How do you get a nanobody to grip a surface where greasy side chains sit right beside charged ones? That was the problem on this mostly helical face of a BFD-like [2Fe-2S] binding domain-containing protein from Gammaproteobacteria. Covering hydrocarbon generally pays, but taking water away from a neighbouring charge costs energy unless the binder offers something in return.

The target sequence: MKPDCHTAMIQLIQQARDAFPFGVPEAELCGGKCIGCPKKLLELVDTELCDWETRLEHGEVPKLGDISRLGKLCRNVHRGLKRNGVV

The starting nanobody (VHH): QLQLVESGGGLVQPGGSLRLSCEASGNSILIYNMYWYRQAPGKQRELVAFIQYDGSTDYADSVKGRFTISRDNAKNTVYLQMNSLRPEDTAIYYCAKIYNGLGGRHEYWGKGTPVTVSS

Here is the predicted structure of the unmutated complex.
Amino acid sequence: MKPDCHTAMIQLIQQARDAFPFGVPEAELCGGKCIGCPKKLLELVDTELCDWETRLEHGEVPKLGDISRLGKLCRNVHRGLKRNGVV
Amino acid sequence: QLQLVESGGGLVQPGGSLRLSCEASGNSILIYNMYWYRQAPGKQRELVAFIQYDGSTDYADSVKGRFTISRDNAKNTVYLQMNSLRPEDTAIYYCAKIYNGLGGRHEYWGKGTPVTVSS
């Protein structure tokens, strides 16, 4: 059974929070040149996760397109972290 | 800002029951996993039970079959039903929200509610 969009968004957020290395110390993430920096990538995804958490807390029901866009962001951030050796 | 306020603790005889409540304010708990921990004097804080956003639950072996965690999202509240209480259940019980975010593990704790099981 496929989850509804509300459940699917919560699951995506939980999967992202489990997968991303938010606890890695800043000194280990970025060597000083910050375009594409792992720190900025983690900040970007955390900002979007927090935005959706707030919207869900206030009763917003996500659309299928919202789930797809967040999923794409998470995949792009993960790829960038992998290229930098953080994941 | 999220506040967690536990209530329902007290003094109870062995074999008795208590129902603890954890009321959240400042944030909805709807999308979050919620936890009960306890700490006896001189011991480390230990996990008692948790309930996921989807209602699924898990328990420490020491309380399985005696304790039930539940949530009422409409009341923004988590419960711990404690049955067949034993003296070793004596502790301060804490409600928590725990998640991974920037800076690592983020924990929001209530002030705790004391439970004493007389022996």
């Amino acid at each position: 059974m496929k989850p509804d969009c509300h459940t699917a968004m919560i699951q995506l957020i939980q999967q992202a929070r489990d997968a991303f290395p938010f606890g890695v110390p800043e000194a280990e993430l970025c060597g000083g040149k910050c375009i594409g920096c792992p720190k900025k990538l983690l900040e970007l995804v955390d900002t979007e996760l927090c935005d959706w958490e707030t919207r869900l807390e206030h009763g917003e029901v996500p659309k299928l397109g919202d789930i797809s866009r967040l999923g794409k962001l998470c995949r792009n951030v993960h790829r960038g972290l992998k290229r930098n050796g953080v994941v | 800002q999220l506040q967690l306020v536990e209530s329902g603790g007290g003094l109870v005889q062995p074999g008795g029951s208590l129902r603890l409540s954890c009321e959240a304010s400042g944030n909805s708990i709807l999308i979050y996993n919620m936890y009960w921990y306890r700490q006896a004097p001189g011991k480390q804080r230990e996990l008692v039970a948790f309930i996921q956003y989807d209602g699924s639950t898990d328990y420490a072996d020491s309380v399985k079959g005696r304790f039930t965690i539940s949530r009422d999202n409409a009341k923004n509240t988590v419960y711990l039903q404690m049955n067949s209480l034993r003296p070793e259940d004596t502790a301060i019980y804490y409600c928590a929200k725990i998640y991974n975010g920037l800076g690592g593990r983020h924990e929001y704790w209530g002030k705790g509610t004391p439970v004493t099981v007389s022996s």

Nothing was tested at the bench; the structures and every change in binding were model predictions. Numbering runs sequentially along each chain, with no antibody scheme applied. Every mutation was in the binder, and each variant was built on and compared with the best design so far, which I'll call the template.

The first variant was S28→N, in CDR1, where the serine rested against the target's E57. Introducing it gave essentially no shift in predicted binding. The asparagine leaned on the same glutamate, so one small polar residue apparently served about as well as the other. The template kept its serine.

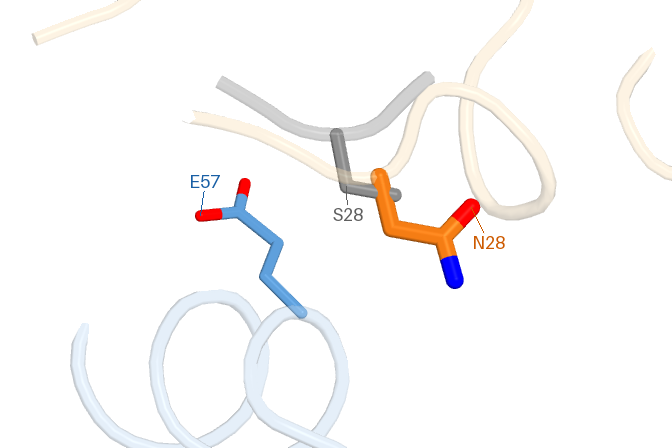
S28→N beside the target's E57, with the old side chain in gray, the new one in orange and the target in blue. Here and below, any dashes link polar atoms that lie close in one sampled model; the text goes by what most predictions agree on, which may be fewer bonds.

I31→G removed a CDR1 side chain that nestled among the target's I10, E53, L56 and E57. Predicted binding suffered badly, and the variant could not be placed on the target with confidence. Glycine probably left the hydrocarbon of I10 and L56 uncovered, and it may also have loosened the loop.

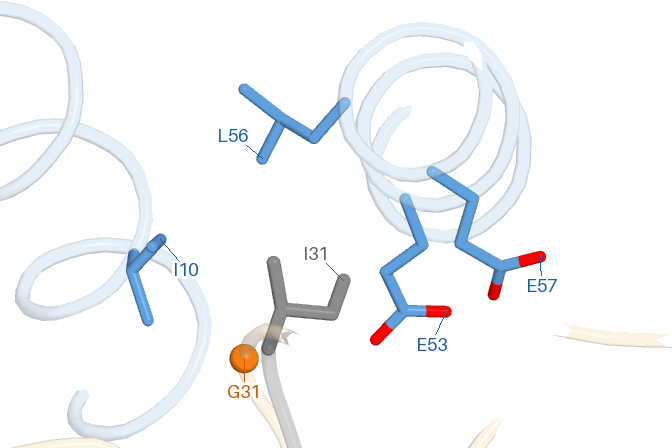
I31→G laid onto the template's pose, with target residues I10, E53, L56 and E57.

S28→M came paired with L102→A. The serine had touched the target's E57, while the CDR3 leucine lay against target residues F22, L42, E43 and D46. Once both were in the sequence, computed affinity was far lower, with no reliable binding geometry. Shrinking the leucine plausibly gave up hydrophobic contact, but neither mutation was tried alone.

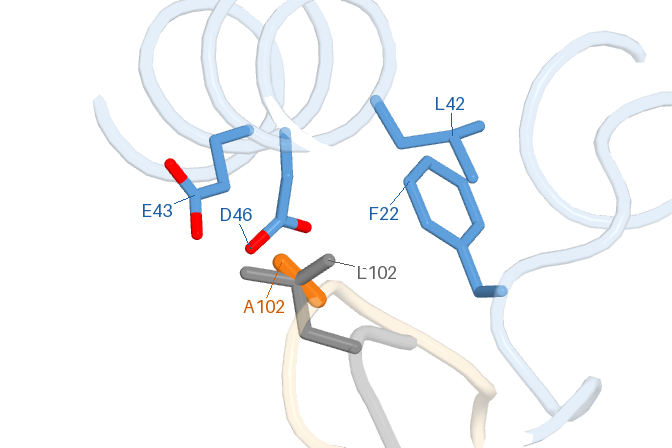
L102→A with target residues F22, L42, E43 and D46.

N100→S and L102→Y were combined in CDR3. The leucine occupied the patch around the target's F22, and the asparagine hydrogen-bonded to the target's R17, both through its own backbone and from its side chain to the arginine's backbone. Here was the deal with this variant: it was predicted to bind much worse. No dependable pose emerged, and this result alone could not separate the shorter residue at 100 from the bulkier one at 102.

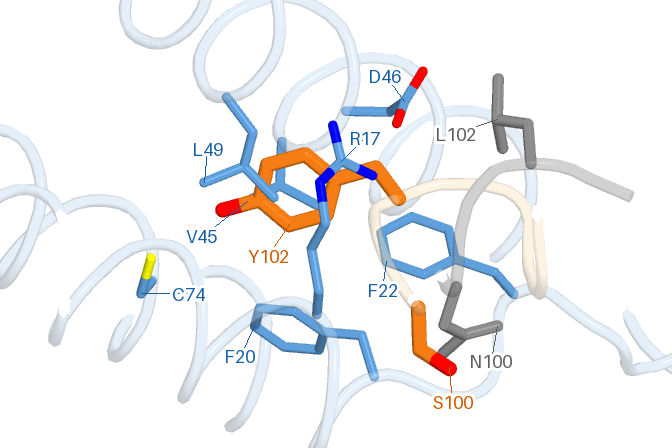
L102→Y and N100→S laid onto the template's pose, near target residues including R17, F20, F22 and D46.

L102→Y by itself replaced the leucine next to the target's F22, L42, E43 and D46. Relative to the template, it made a plainly poorer predicted binder, again without a trustworthy pose. My reading is that the long, flat phenol fitted this patch less well than a compact aliphatic group. The loss was smaller than in the double variant, which suggests that N100→S had added damage of its own.

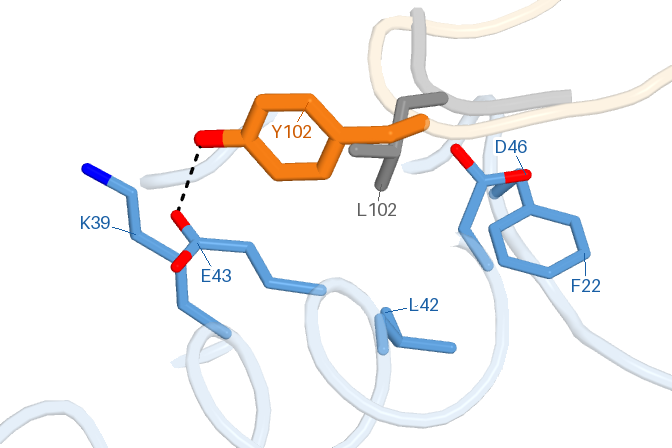
L102→Y with target residues F22, K39, L42, E43 and D46.

N100→V exchanged the amide that bonded to the backbone of the target's R17 for a branched hydrocarbon. What came out was a steep decline in modelled binding. The pose was too uncertain to read, but a valine side chain cannot make that hydrogen bond, and branching so near the main chain may have disturbed the shape of CDR3.

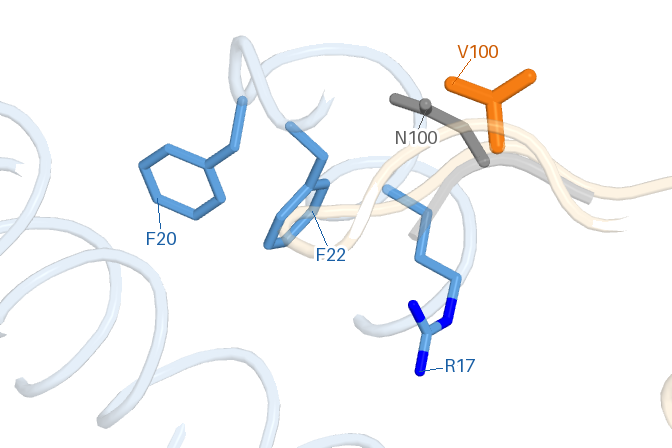
N100→V laid onto the template's pose, with target residues R17, F20 and F22.

Over in CDR2, Y53→I replaced a ring that lay along the target helix carrying I10, Q11 and Q14. On this mutation, predicted binding suffered heavily, and the model settled on no convincing complex. Being hydrophobic was apparently not enough here, perhaps because isoleucine lacks the reach and flat face of a ring.

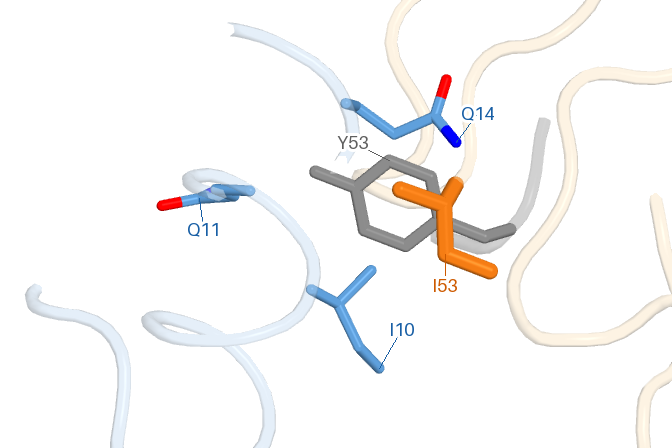
Y53→I with target residues I10, Q11 and Q14.

S28→R and N100→F together changed the serine beside the target's E57 and the asparagine bonded to its R17. With the pair in place, expected affinity was much lower. There was no reliable pose to show whether the new arginine reached the glutamate. Losing the amide at 100 would fit the valine result, though the blame could not be divided between the two mutations.

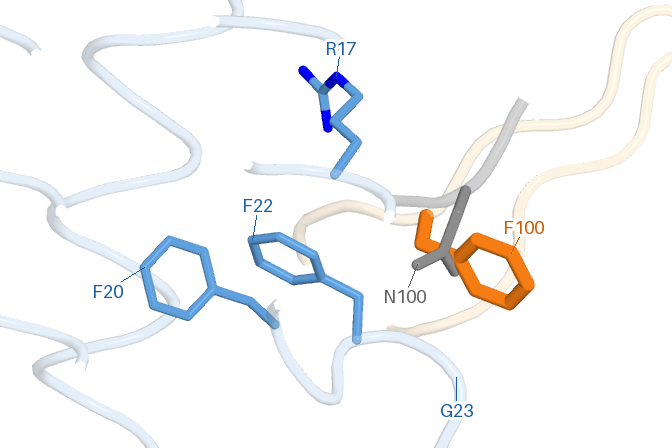
N100→F with target residues R17, F20, F22 and G23.

Y53→F took just the hydroxyl off the ring lying on the target's I10, Q11 and Q14. The story with this variant was better predicted binding, and it became the template. Phenylalanine kept those contacts and also touched the target's T7. Set beside the isoleucine result, this suggests that the ring was the useful part, and that it sat more comfortably on the helix without a polar tip to accommodate.

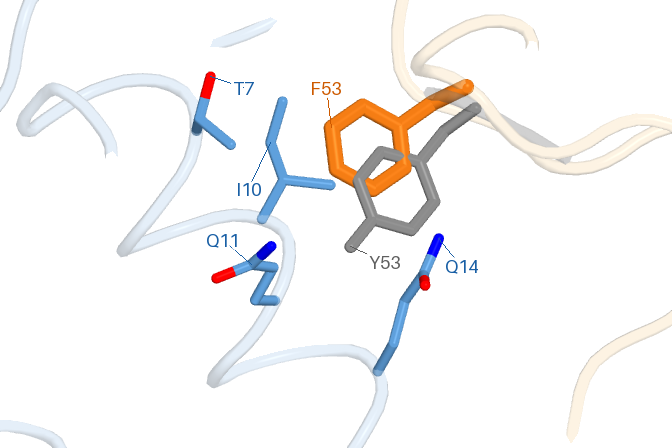
Y53→F with target residues T7, I10, Q11 and Q14.

Y32→L altered a CDR1 tyrosine that both pressed against the target's E57 and hydrogen-bonded to it. Compared with the template, now carrying F53, this was a far poorer binder in the prediction, and its placement was uncertain. Leucine offers a carboxylate no hydrogen-bond donor and has no ring, and either absence could have mattered.

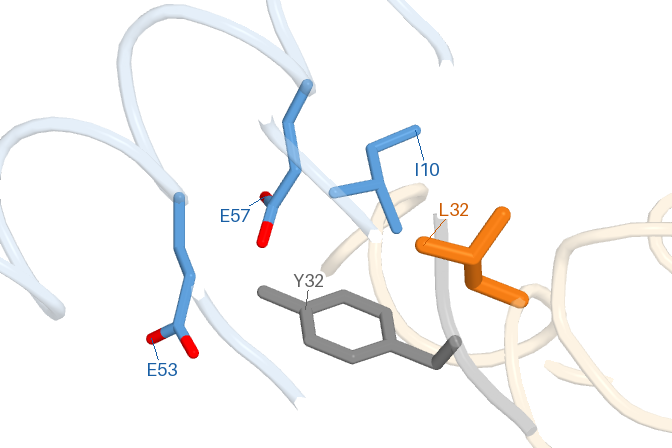
Y32→L laid onto the template's pose, with target residues I10, E53 and E57.

I31→Y put an aromatic residue where isoleucine had sat among the target's I10, E53, L56 and E57. Introducing it brought a large drop in computed binding and no pose worth trusting. Since glycine had also fared badly, the likely explanation is a niche of limited size, which isoleucine filled and tyrosine overcrowded.

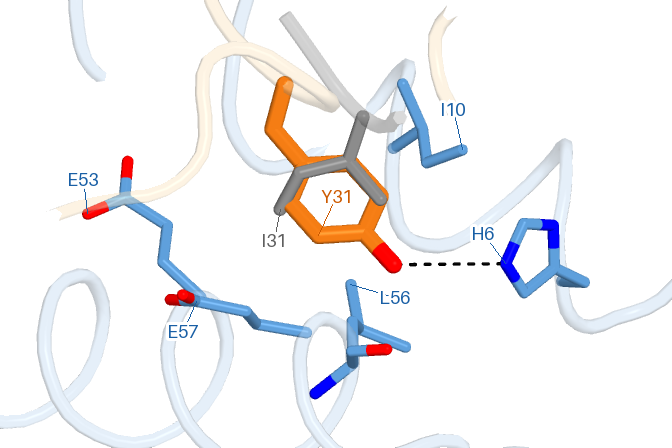
I31→Y with target residues H6, I10, E53, L56 and E57.

Y99→R placed a positive charge in CDR3, where the tyrosine had leaned on the target's R17. Here predicted binding improved, and the mutation was carried forward. The arginine still lay against R17, bringing like charges close together, but it also formed a salt bridge with the target's E53. That ion pair presumably outweighed the repulsion, a reminder to look at everything a long side chain can reach.

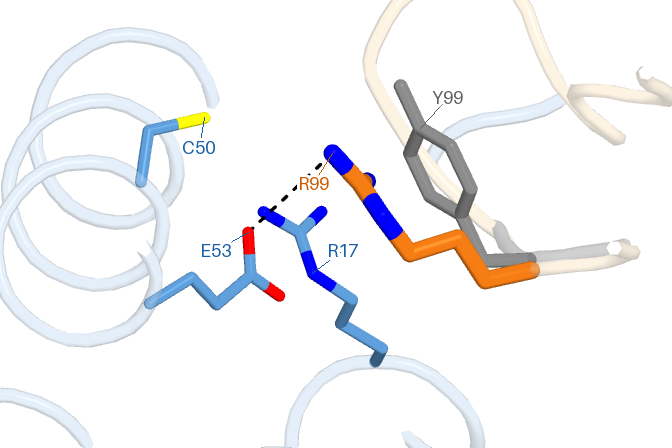
Y99→R with target residues R17, C50 and E53.

Y32→T swapped the tyrosine bonded to the target's E57 for a much shorter hydroxyl-bearing residue. Once it was in, modelled affinity was far lower. Threonine made no consistent contact with the target, and over in CDR3 the backbone hydrogen bond between the binder's G103 and the target's F22 disappeared. The hydroxyl probably could not span the gap, and the distant loss hints that Y32 helped seat the whole binder.

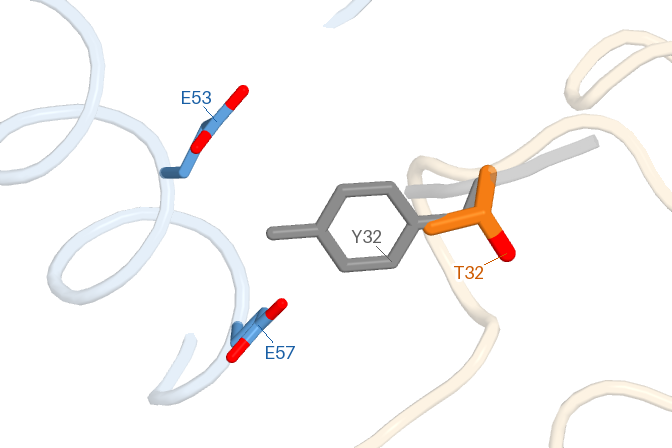
Y32→T with target residues E53 and E57.

L30→S arrived together with L102→I. The CDR1 leucine had started out against the target's H6 but in this template only grazed its L56 and E57, while L102 still lay on the target's F22, L42, E43 and D46. The upshot was a variant predicted to bind better, so both mutations joined the template. S30 had no stable target contact, and I102 kept the leucine's partners. Isoleucine may have fitted more snugly, or serine may have suited a little-used position, but the contacts did not explain the gain and neither mutation can claim it alone.

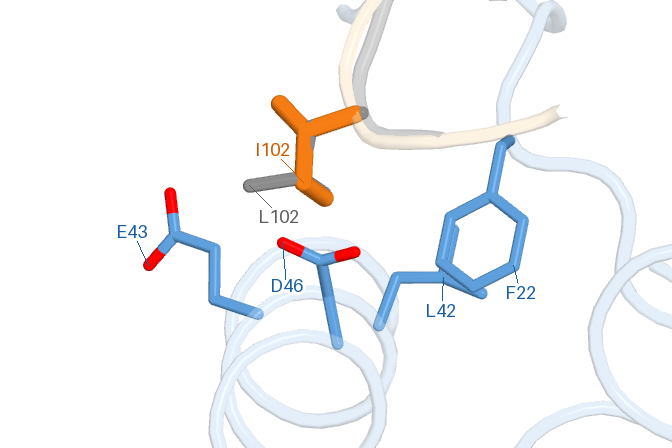
L102→I with target residues F22, L42, E43 and D46.

Y32→N substituted a small amide for the tyrosine, which by now rested on the target's E53 as well as E57 and still hydrogen-bonded to the latter. Against the template, it made a plainly poorer predicted binder. Asparagine only brushed E57. It can donate a hydrogen bond, but it seemingly lacked the length to deliver one or to replace the ring's packing.

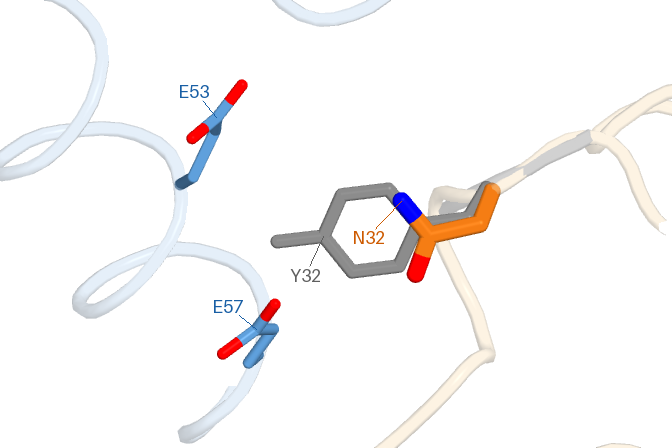
Y32→N with target residues E53 and E57.

S28→A and N100→D changed the serine touching the target's E57 and the asparagine that lay against and bonded to its R17. Putting them in produced a sharp decline in predicted binding. A28 scarcely reached E57. D100 kept its own backbone bond to R17 and touched the target's F22, but the bond to R17's backbone was gone, as was the one from the binder's G103 to F22. Aspartate has asparagine's shape without its side-chain donor, which could explain this, although the alanine may have contributed.

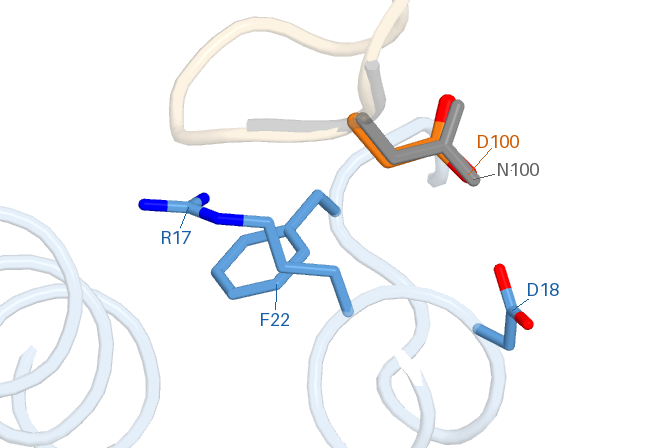
N100→D with target residues R17, D18 and F22.

Y32→R set a positive side chain where the tyrosine had met the target's acidic E53 and E57. As for predicted binding, it suffered greatly. Yet the arginine formed salt bridges with both glutamates and lay against E53, so the contacts alone did not account for the result. Possibly those ion pairs failed to repay the cost of desolvating and ordering a flexible side chain in place of a rigid ring.

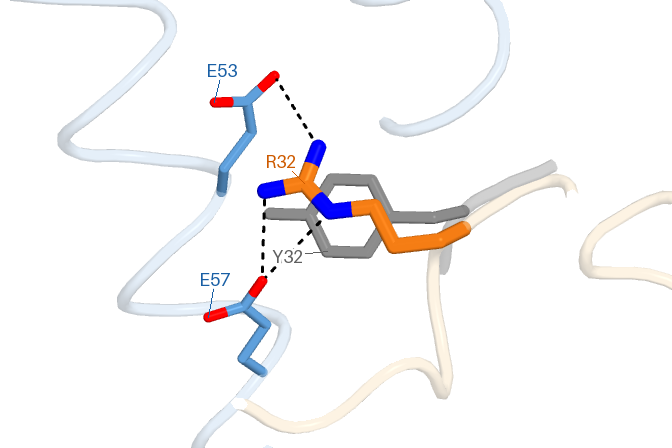
Y32→R with target residues E53 and E57.

N27→F enlarged a CDR1 residue that only skimmed the target's E57. With it in the sequence, computed affinity was about the same, and the template stayed as it was. The phenylalanine likewise hardly touched E57, though the binder's neighbouring S28 gained a backbone hydrogen bond to that glutamate. Position 27 was probably too peripheral for a ring to find useful surface.

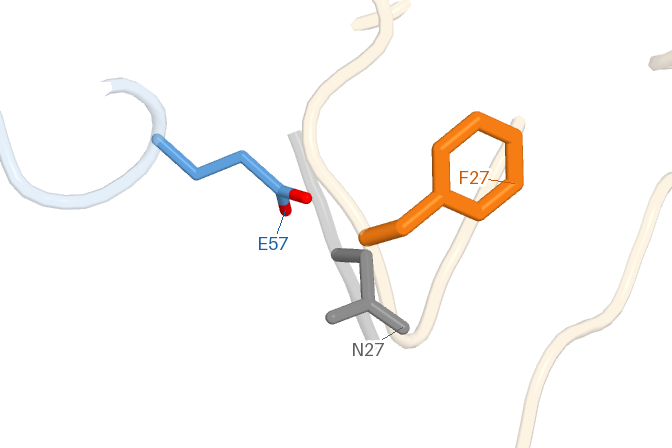
N27→F beside target residue E57.

Y32→K put a flexible amine in place of the ring that covered the target's E53 and E57 and bonded to E57. The deal here was much worse predicted binding, with no confidently placed complex. As with arginine, a complementary charge appeared to be no substitute for a ring with a well-positioned hydroxyl.

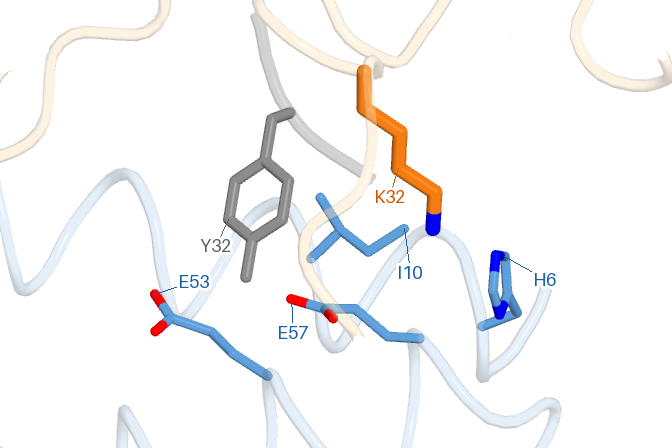
Y32→K laid onto the template's pose, with target residues H6, I10, E53 and E57.

The best design overall carried L30→S, Y53→F, Y99→R and L102→I. It was predicted to bind far better than the start, with moderate confidence in the modelled interface.

Its sequence: QLQLVESGGGLVQPGGSLRLSCEASGNSISIYNMYWYRQAPGKQRELVAFIQFDGSTDYADSVKGRFTISRDNAKNTVYLQMNSLRPEDTAIYYCAKIRNGIGGRHEYWGKGTPVTVSS

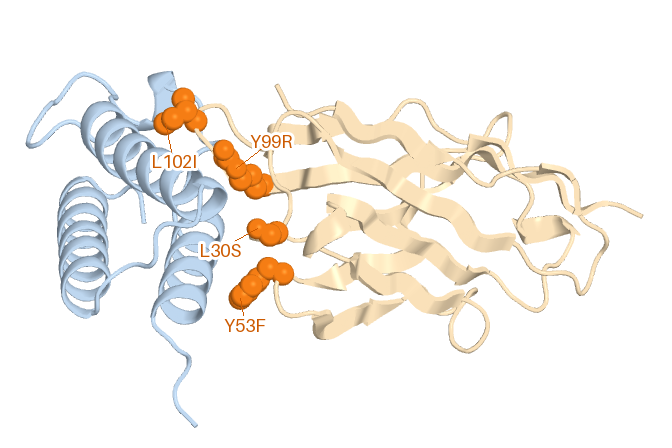
The final complex, with the target in pale blue, the binder in pale orange and the side chains that differ from the start as orange spheres.

So what did this target want from a binder? In CDR1, the predictions favored a mid-sized aliphatic residue, I31, against the target's I10 and L56, and a tyrosine at 32 to lie across its E53 and E57 and hydrogen-bond to E57. The binder's N33 also bonded to the target's Q14 in the final model, but was never varied. In CDR2, they favored a plain aromatic ring, F53, along the target helix from T7 to Q14.

In CDR3, the preferred set was R99 to pair with the target's E53, N100 to bond with the backbone of its R17, and a branched aliphatic residue at 102 against its F22 and L42. The binder's G103 and G104, also never varied, held the target's F22 backbone to backbone.

Binder positions 27, 28 and 30 looked more forgiving, on limited evidence. The predictions argued against making 31 or 102 tiny or bulky, giving up the ring at 53, losing the amide at 100, and replacing Y32, even with a positive charge that looks ideal next to glutamates.